Designing a Minibinder Against a UBC Core Domain

An exposed β-strand poses a two-part chemical problem: its backbone needs precisely placed hydrogen-bond partners, while its side chains present an uneven mixture of oily and charged surfaces. This site, on a UBC core domain-containing protein from Laurasiatheria, offered such a strand alongside loops and a helix. An 81-residue minibinder was mutated against it. All structures and binding effects were computed rather than measured, and they may be mistaken.

Target sequence: MSHVGNLIEIHIPGPPSGHTGSCLKIECGPKYPEAPPFVRFVTKINMNGVNSSSGVVDPRAVSVLAKWQNSHSIEVVLQELRRLTMSEENVKHPQPPEGQRYSN

Starting binder sequence: EESKLIALIKNSGLIDLELLEEIIRKIAENPNKRELVINYGNKTLIYRKLKDGRPKFEFYDGDRRKMTIYLTEDTIKVYLD

The two are predicted to dock like this:
């Protein structure tokens, strides 16, 4: 079966300083929303809880994923991820050159 | 088909369910329209049919666009503003 229908691709804008935002993929497995979604960054990012080689988000590093409840939604996951990415981007934390992507 | 992607977007929480069901009904009732607009409180949902047939949804809070969603064959693409 090549068609999945479980994939949400998210584009988060960059900070007001004008550099490129982030792109991530959220995969809702067959047990969603009973189970949390799988989250992976497509654009490279230096952020705690994100594997530097694969872009995979460790669910234990994101509170809404670590304490998942079936009443949570993709919206709540995005709100938390957006907060974390924009906070990290506003701090003097080195980031990879713009436009770099993880291998798919 | 539409049922799998629509089910995913319904369960995602990205769009208010009543609003989503209303726009789906209006699309079915107006198959020749390339644009449909729903106003709800201070918010606006705009549906557009792209040249290639893909649906596009834009969500406004007042005059500010908050989110754009494109439905492709197998992926929901979401652009946050």
């Amino acid at each position: 079966m090549s068609h999945v229908g479980n994939l949400i691709e998210i584009h988060i804008p960059g900070p007001p300083s004008g550099h490129t935002g982030s792109c991530l993929k959220i995969e809702c497995g067959p047990k969603y929303p009973e189970a949390p979604p799988f989250v992976r960054f497509v654009t490279k990012i230096n952020m705690n809880g994100v594997n530097s080689s694969s872009g995979v988000v460790d669910p234990r590093a994101v509170s809404v994923l670590a304490k998942w409840q079936n009443s949570h939604s993709i919206e709540v996951v995005l709100q938390e991820l957006r907060r974390l990415t924009m906070s990290e981007e506003n701090v003097k934390h080195p980031q990879p050159p713009e436009g770099q992507r993880y291998s798919n | 088909e539409e049922s799998k992607l629509i089910a995913l977007i319904k369960n995602s929480g990205l769009i208010d369910l009543e609003l989503l069901e209303e726009i789906i009904r209006k699309i079915a009732e107006n198959p020749n329209k390339r644009e449909l607009v729903i106003n709800y409180g201070n918010k606006t949902l705009i549906y557009r049919k792209l040249k290639d047939g893909r649906p596009k949804f834009e969500f406004y809070d007042g005059d500010r666009r908050k989110m754009t969603i494109y439905l492709t064959e197998d992926t929901i693409k979401v652009y946050l503003d």

At the outset, binder Ile76, Val78 and Leu80 paired through their backbones with the target strand running from Leu7 to His11. In the binder's first helix, Leu8 rested on target Asn6, Ile8 and Cys28, while Asn11 and Ser12 reached target Tyr32 and the helix containing Ile74. Mutations were made in the binder, each time starting from the best design so far.

The first mutant changed aspartate 61 to glutamate, and its predicted binding outlook was neutral. Neither acid held a contact with the target from this position in the third strand. Binder Leu14 picked up packing on target Glu75, to no evident advantage, and the starting design was kept.

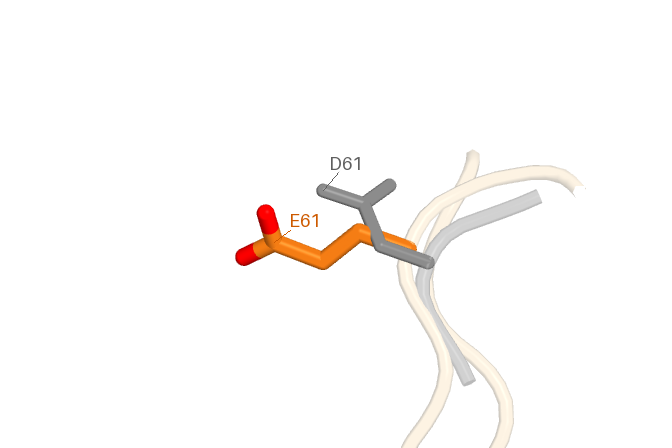
Aspartate 61 to glutamate, with no target residue near enough to draw; close-ups show old side chains in gray, new ones in orange and target residues in blue. Dashes in these pictures mark polar contacts in a single prediction; the discussion ignores those that don't recur across predictions.

Changing glutamate 21 to aspartate and threonine 75 to methionine was likely beneficial for binding, by prediction. Position 21, in the second helix, stayed out of contact. In the loop before the final strand, Thr75 had touched target Leu7, whereas the longer, flexible methionine also lay against Glu9. That reach may have helped, although the mutations were not separated and binder Leu80 lost its packing on target Arg82. Both were carried forward.

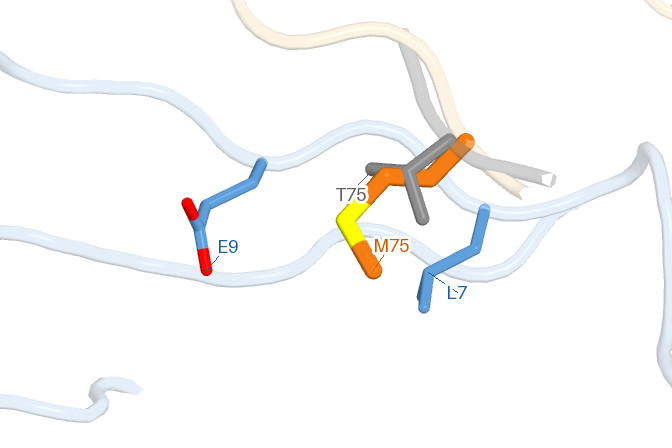
Threonine 75 to methionine, with target Leu7 and Glu9.

With valine 78 changed to glutamate and leucine 80 to phenylalanine, the modelled binder fell far short of the best design so far. No reliable bound arrangement emerged. Both original residues had paired with the target strand, and Val78 had packed on target Ile10. Burying a carboxylate against that hydrocarbon would be costly, but this pair alone could not assign the blame.

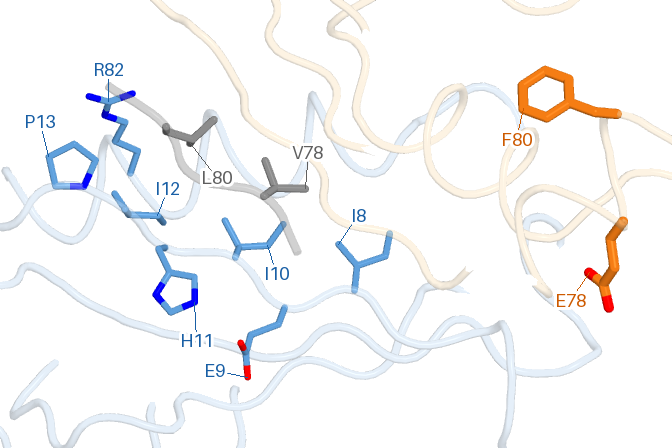
Valine 78 to glutamate and leucine 80 to phenylalanine, laid onto the earlier pose, with target Ile8 through Pro13 and Arg82.

With isoleucine 76 changed to tyrosine, the binder was expected to be much inferior. The backbone bonds to target Leu7 and Glu9 survived, but packing on target Ile8 vanished, and the binder's first helix lost contacts with target Gly5, Cys28 and Tyr32. The large ring probably fitted poorly and disturbed that helix.

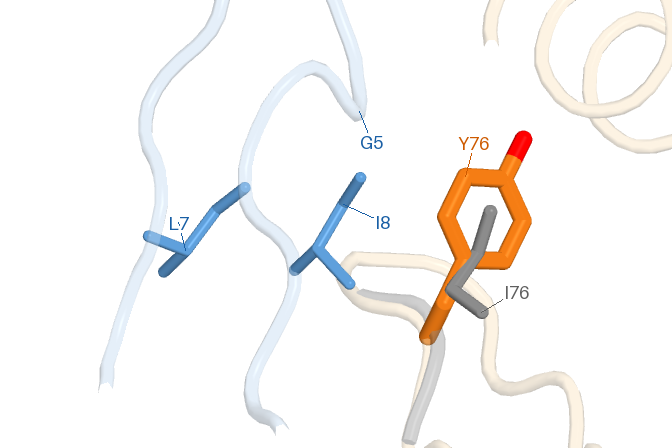
Isoleucine 76 to tyrosine, with target Gly5, Leu7 and Ile8.

In the computed complex, changing both methionine 75 and valine 78 to tyrosine made binding far less favorable. Met75 had covered target Leu7 and Glu9, and Val78 had sat on Ile10, but the mutant could not be placed with confidence. Crowding at the paired strands was plausible, from either ring or both.

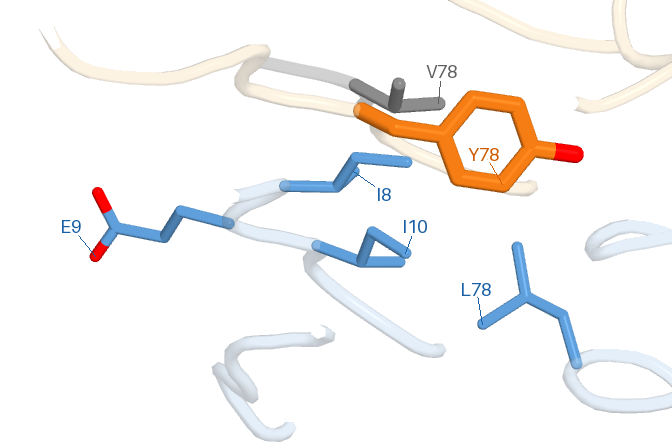
Valine 78 to tyrosine, with target Ile8, Glu9, Ile10 and Leu78.

For isoleucine 76 to proline, the predicted outlook was positive. Proline kept the packing on target Ile8 and the backbone bond to Glu9 but, having no amide hydrogen, gave up the bond to Leu7. Binder Met75 gained target Lys25 and binder Leu8 gained target Leu7, while binder Lys77 lost a salt bridge to Glu9 and binder Leu5 left target Gly5. The compact ring perhaps steadied the loop in a useful shape without tyrosine's bulk. This became the best design so far.

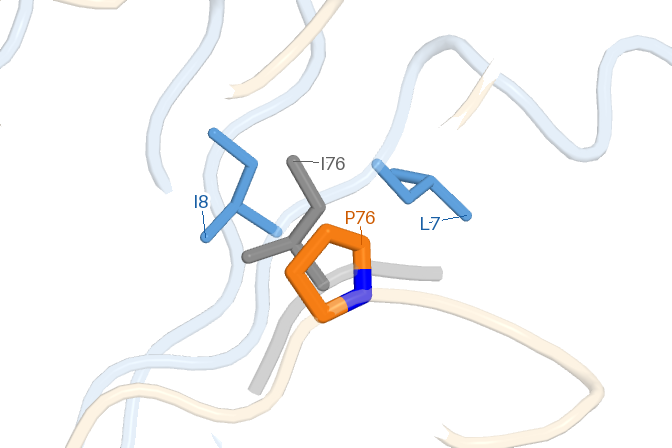
Isoleucine 76 to proline, with target Leu7 and Ile8.

Lysine 56 to valine was predicted to be neutral for binding. This third-strand position had no lasting target contact with either side chain, so removing its charge presumably mattered little. The lysine was retained.

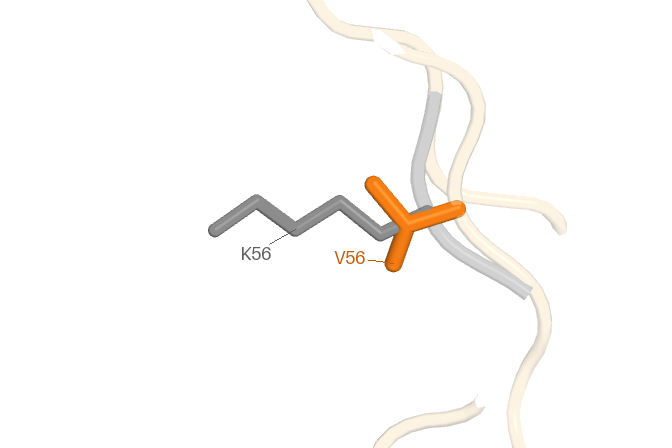
Lysine 56 to valine, with no target residue close enough to show.

With glutamate 73 and methionine 75 both changed to lysine, the binder appeared in the model to underperform the best design so far by a wide margin. Position 73 remained out of contact. Lys75 still touched target Leu7, but lost methionine's packing on Glu9 and Lys25 and brought a positive charge near the latter. Repulsion was a reasonable explanation, though the charge reversal at 73 could also have contributed.

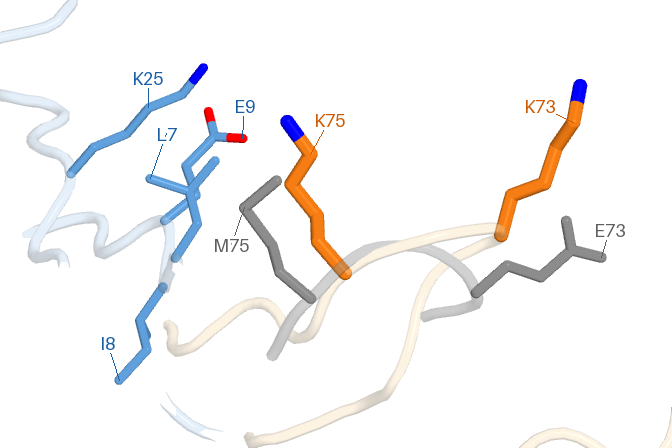
Methionine 75 and glutamate 73 to lysine, with target Leu7, Ile8, Glu9 and Lys25.

Changing methionine 75 to proline was expected to give an inferior binder. Proline reached only target Leu7, leaving Glu9 and Lys25 uncovered, and packing on target Ile8 passed from binder Pro76 to Val78. Unlike its neighbor, position 75 seemed to need length.

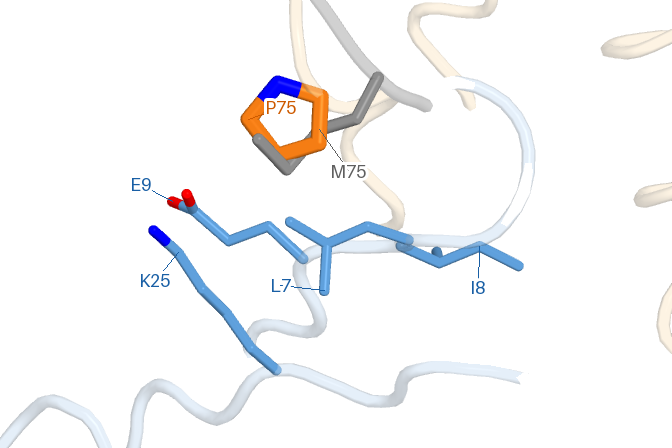
Methionine 75 to proline, with target Leu7, Ile8, Glu9 and Lys25.

As modelled, the mutant with leucine 8 and valine 78 both changed to histidine bound far less favorably, with no dependable placement on the target. Binder Leu8 had nestled against target Asn6, Leu7, Ile8 and Cys28, and Val78 against Ile10. Polar rings may have suited these largely oily contacts badly, but their effects could not be separated.

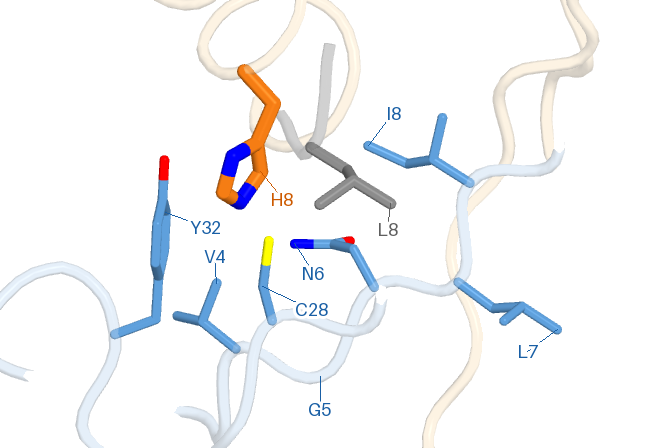
Leucine 8 to histidine, with target Val4 through Ile8, Cys28 and Tyr32.

For leucine 5 to aspartate with leucine 8 to tyrosine, the computed outlook was negative. Position 5 made no steady contact before or after. Tyr8 kept leucine's partners, added target Gly5 and hydrogen-bonded to the backbone of Asn6, yet binder Asn11 lost its bond to target Tyr32. Extra contacts thus guaranteed nothing: the ring may have displaced the helix, or aspartate, a poor helix former, may have weakened it.

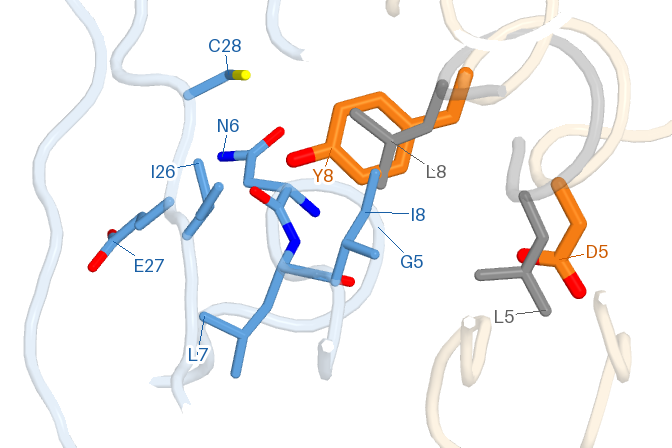
Leucine 8 to tyrosine and leucine 5 to aspartate, with target Gly5 through Ile8 and Ile26 through Cys28.

Leucine 8 to isoleucine was likely neutral for predicted binding. The isomer held target Asn6 and Ile8 but let go of Leu7 and Cys28. Elsewhere, binder Leu14 packed on target Ile74 and binder Tyr79 hydrogen-bonded to target His11, possibly compensating. Leucine stayed.

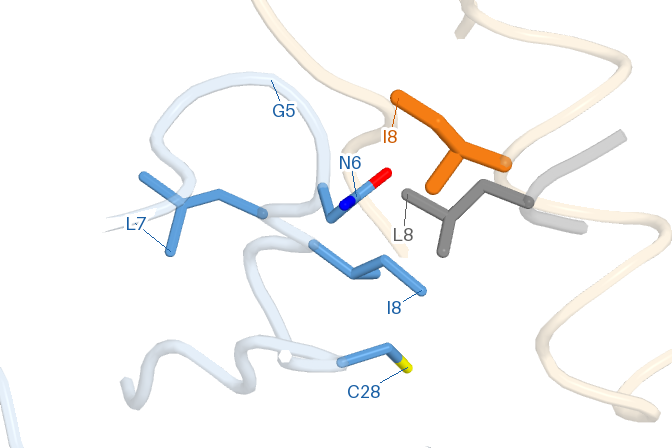
Leucine 8 to isoleucine, with target Gly5 through Ile8 and Cys28.

With valine 78 changed to proline and tyrosine 79 to phenylalanine, the computed binder lagged far behind the best design so far and found no convincing bound position. Val78 had made backbone bonds with target Glu9 and His11, and Tyr79 had rested on His11. Proline cannot donate a backbone hydrogen bond and probably broke the pairing, although the missing hydroxyl was not tested alone.

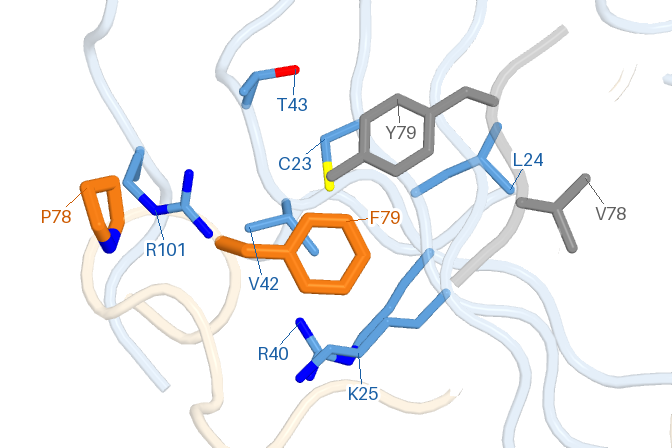
Valine 78 to proline and tyrosine 79 to phenylalanine, laid onto the earlier pose, with target residues including Cys23, Leu24, Lys25 and Arg40.

Changing aspartate 74 to glutamate and valine 78 to alanine was expected to yield a much poorer binder. Asp74 had only grazed target Val4, and glutamate merely brushed His3, Val4 and Glu27. Ala78 lost valine's backbone pairing and its packing on target Ile10, the binder shifted, and its Asn11 released target Tyr32. Alanine's small size and weaker strand preference offered the likelier explanation.

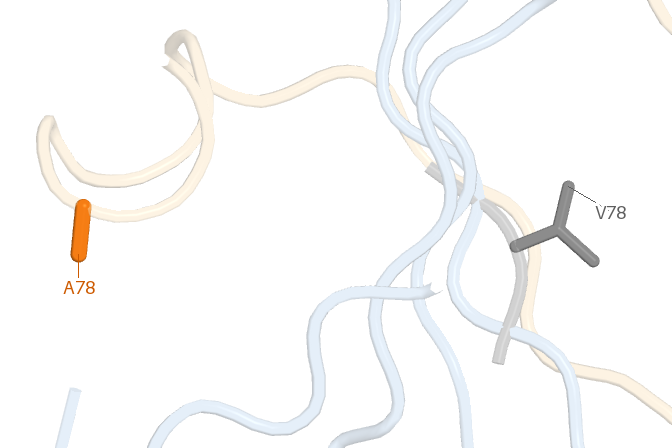
Valine 78 to alanine, with the old binder laid onto the new pose and no target residue near enough to draw.

In the modelled complex, leucine 14 to asparagine with lysine 77 to alanine made binding far less favorable, and no trustworthy arrangement remained. Leu14, in the loop after the first helix, had packed on target Glu75, and Lys77 on target Glu9. Shortening either could have removed useful packing, and alanine also withdrew a positive charge beside an acid.

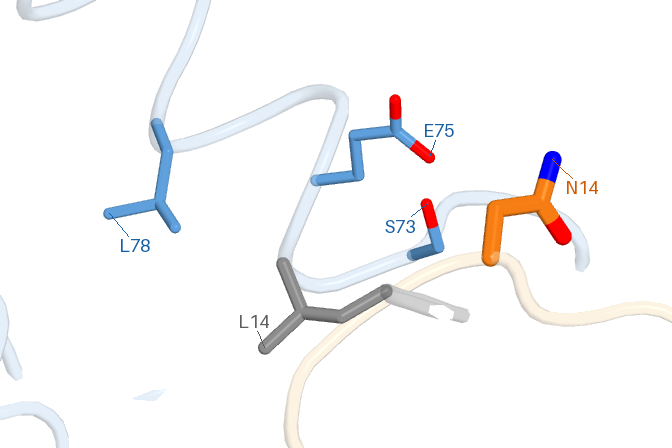
Leucine 14 to asparagine, with target Ser73, Glu75 and Leu78.

For leucine 80 to phenylalanine alone, the predicted outlook was neutral. Like leucine by this stage, the ring packed on target Ile10 and Leu78 while its backbone paired with His11, though binder Asp81 lost its bond to target Arg82. Leucine was kept. This tolerance pointed to Glu78 as the main problem in the earlier pair, albeit in a slightly different background.

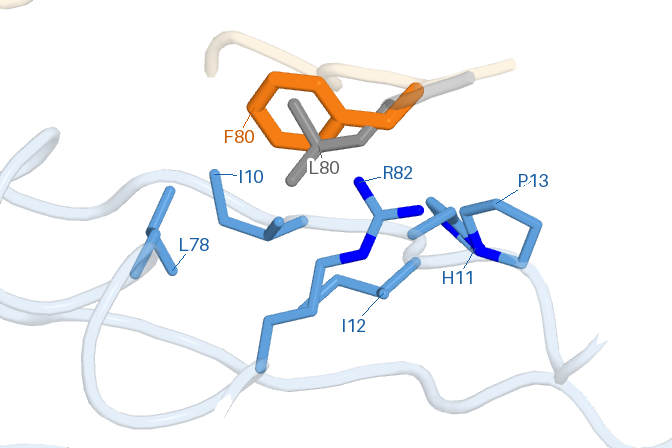
Leucine 80 to phenylalanine, with target Ile10 through Pro13, Leu78 and Arg82.

Asparagine 11 to arginine was predicted to benefit binding. Asparagine had offered a backbone bond to target Tyr32. Arginine preserved it, packed against that tyrosine and hydrogen-bonded to the backbones of target Gly29 and Tyr32, suggesting that a long donor suited the loop's carbonyls. Binder Ser12 also bonded to Tyr32, binder Leu14 moved from target Glu75 to Ile74, and binder Leu8 left target Leu7. The mutation was carried forward.

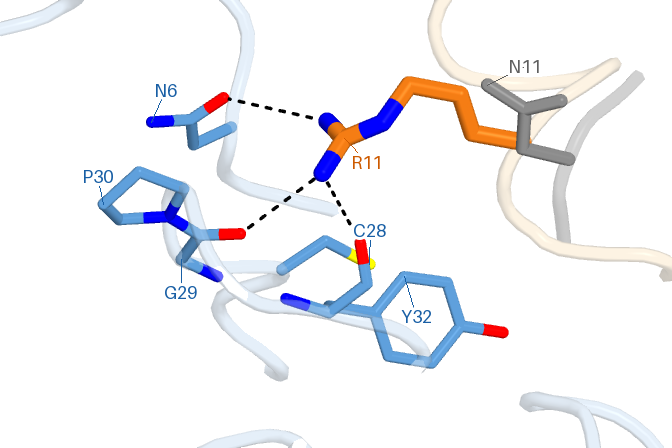
Asparagine 11 to arginine, with target Asn6, Cys28, Gly29, Pro30 and Tyr32.

With glycine 13 changed to threonine, the binder appeared by prediction to underperform the best design so far. Glycine had skimmed target Ser73 and Glu75, and threonine sat just as lightly against Tyr32, Ser73 and Ile74. Binder Leu8 regained target Leu7, but Arg11 lost its packing on Tyr32. A branched residue may have strained the turn leaving the helix.

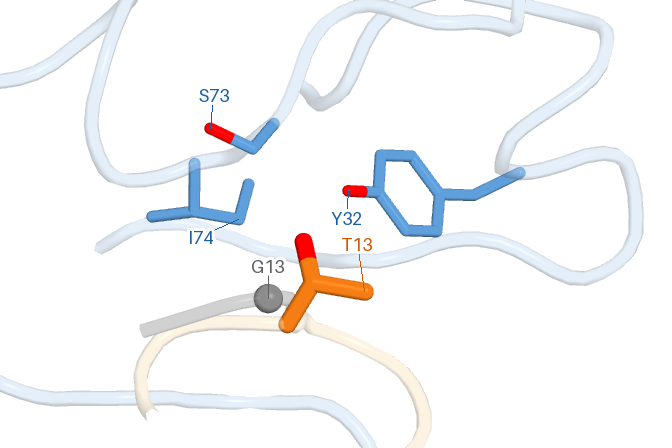
Glycine 13 to threonine, with target Tyr32, Ser73 and Ile74.

The best design overall therefore carried Arg11, Asp21, Met75 and Pro76. It was predicted to bind far better than the starting design, through a confidently modelled interface.

Final binder sequence: EESKLIALIKRSGLIDLELLDEIIRKIAENPNKRELVINYGNKTLIYRKLKDGRPKFEFYDGDRRKMTIYLTEDMPKVYLD

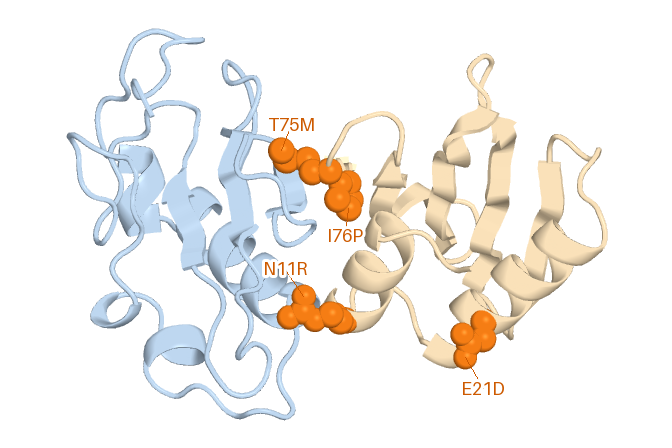
The final complex, with the target in pale blue, the binder in pale orange and side chains that differ from the start as orange spheres.

The predictions favored a binder that paired with the target strand at Glu9 and His11 and kept valine at position 78, against target Ile10. Every mutant that replaced this valine fared far worse, although each carried another mutation. They also favored compact proline at binder position 76 against target Ile8, long, uncharged methionine at 75 across target Leu7, Glu9 and Lys25, and arginine at 11 for the target's Gly29 to Tyr32 loop. Leucine or isoleucine served at binder position 8, and leucine or phenylalanine at 80. They argued against tyrosine at 76, proline at 75 and threonine in place of Gly13. More tentatively, they discouraged a positive charge near target Lys25, polar rings at binder position 8, and shortening binder Leu14 and Lys77 together.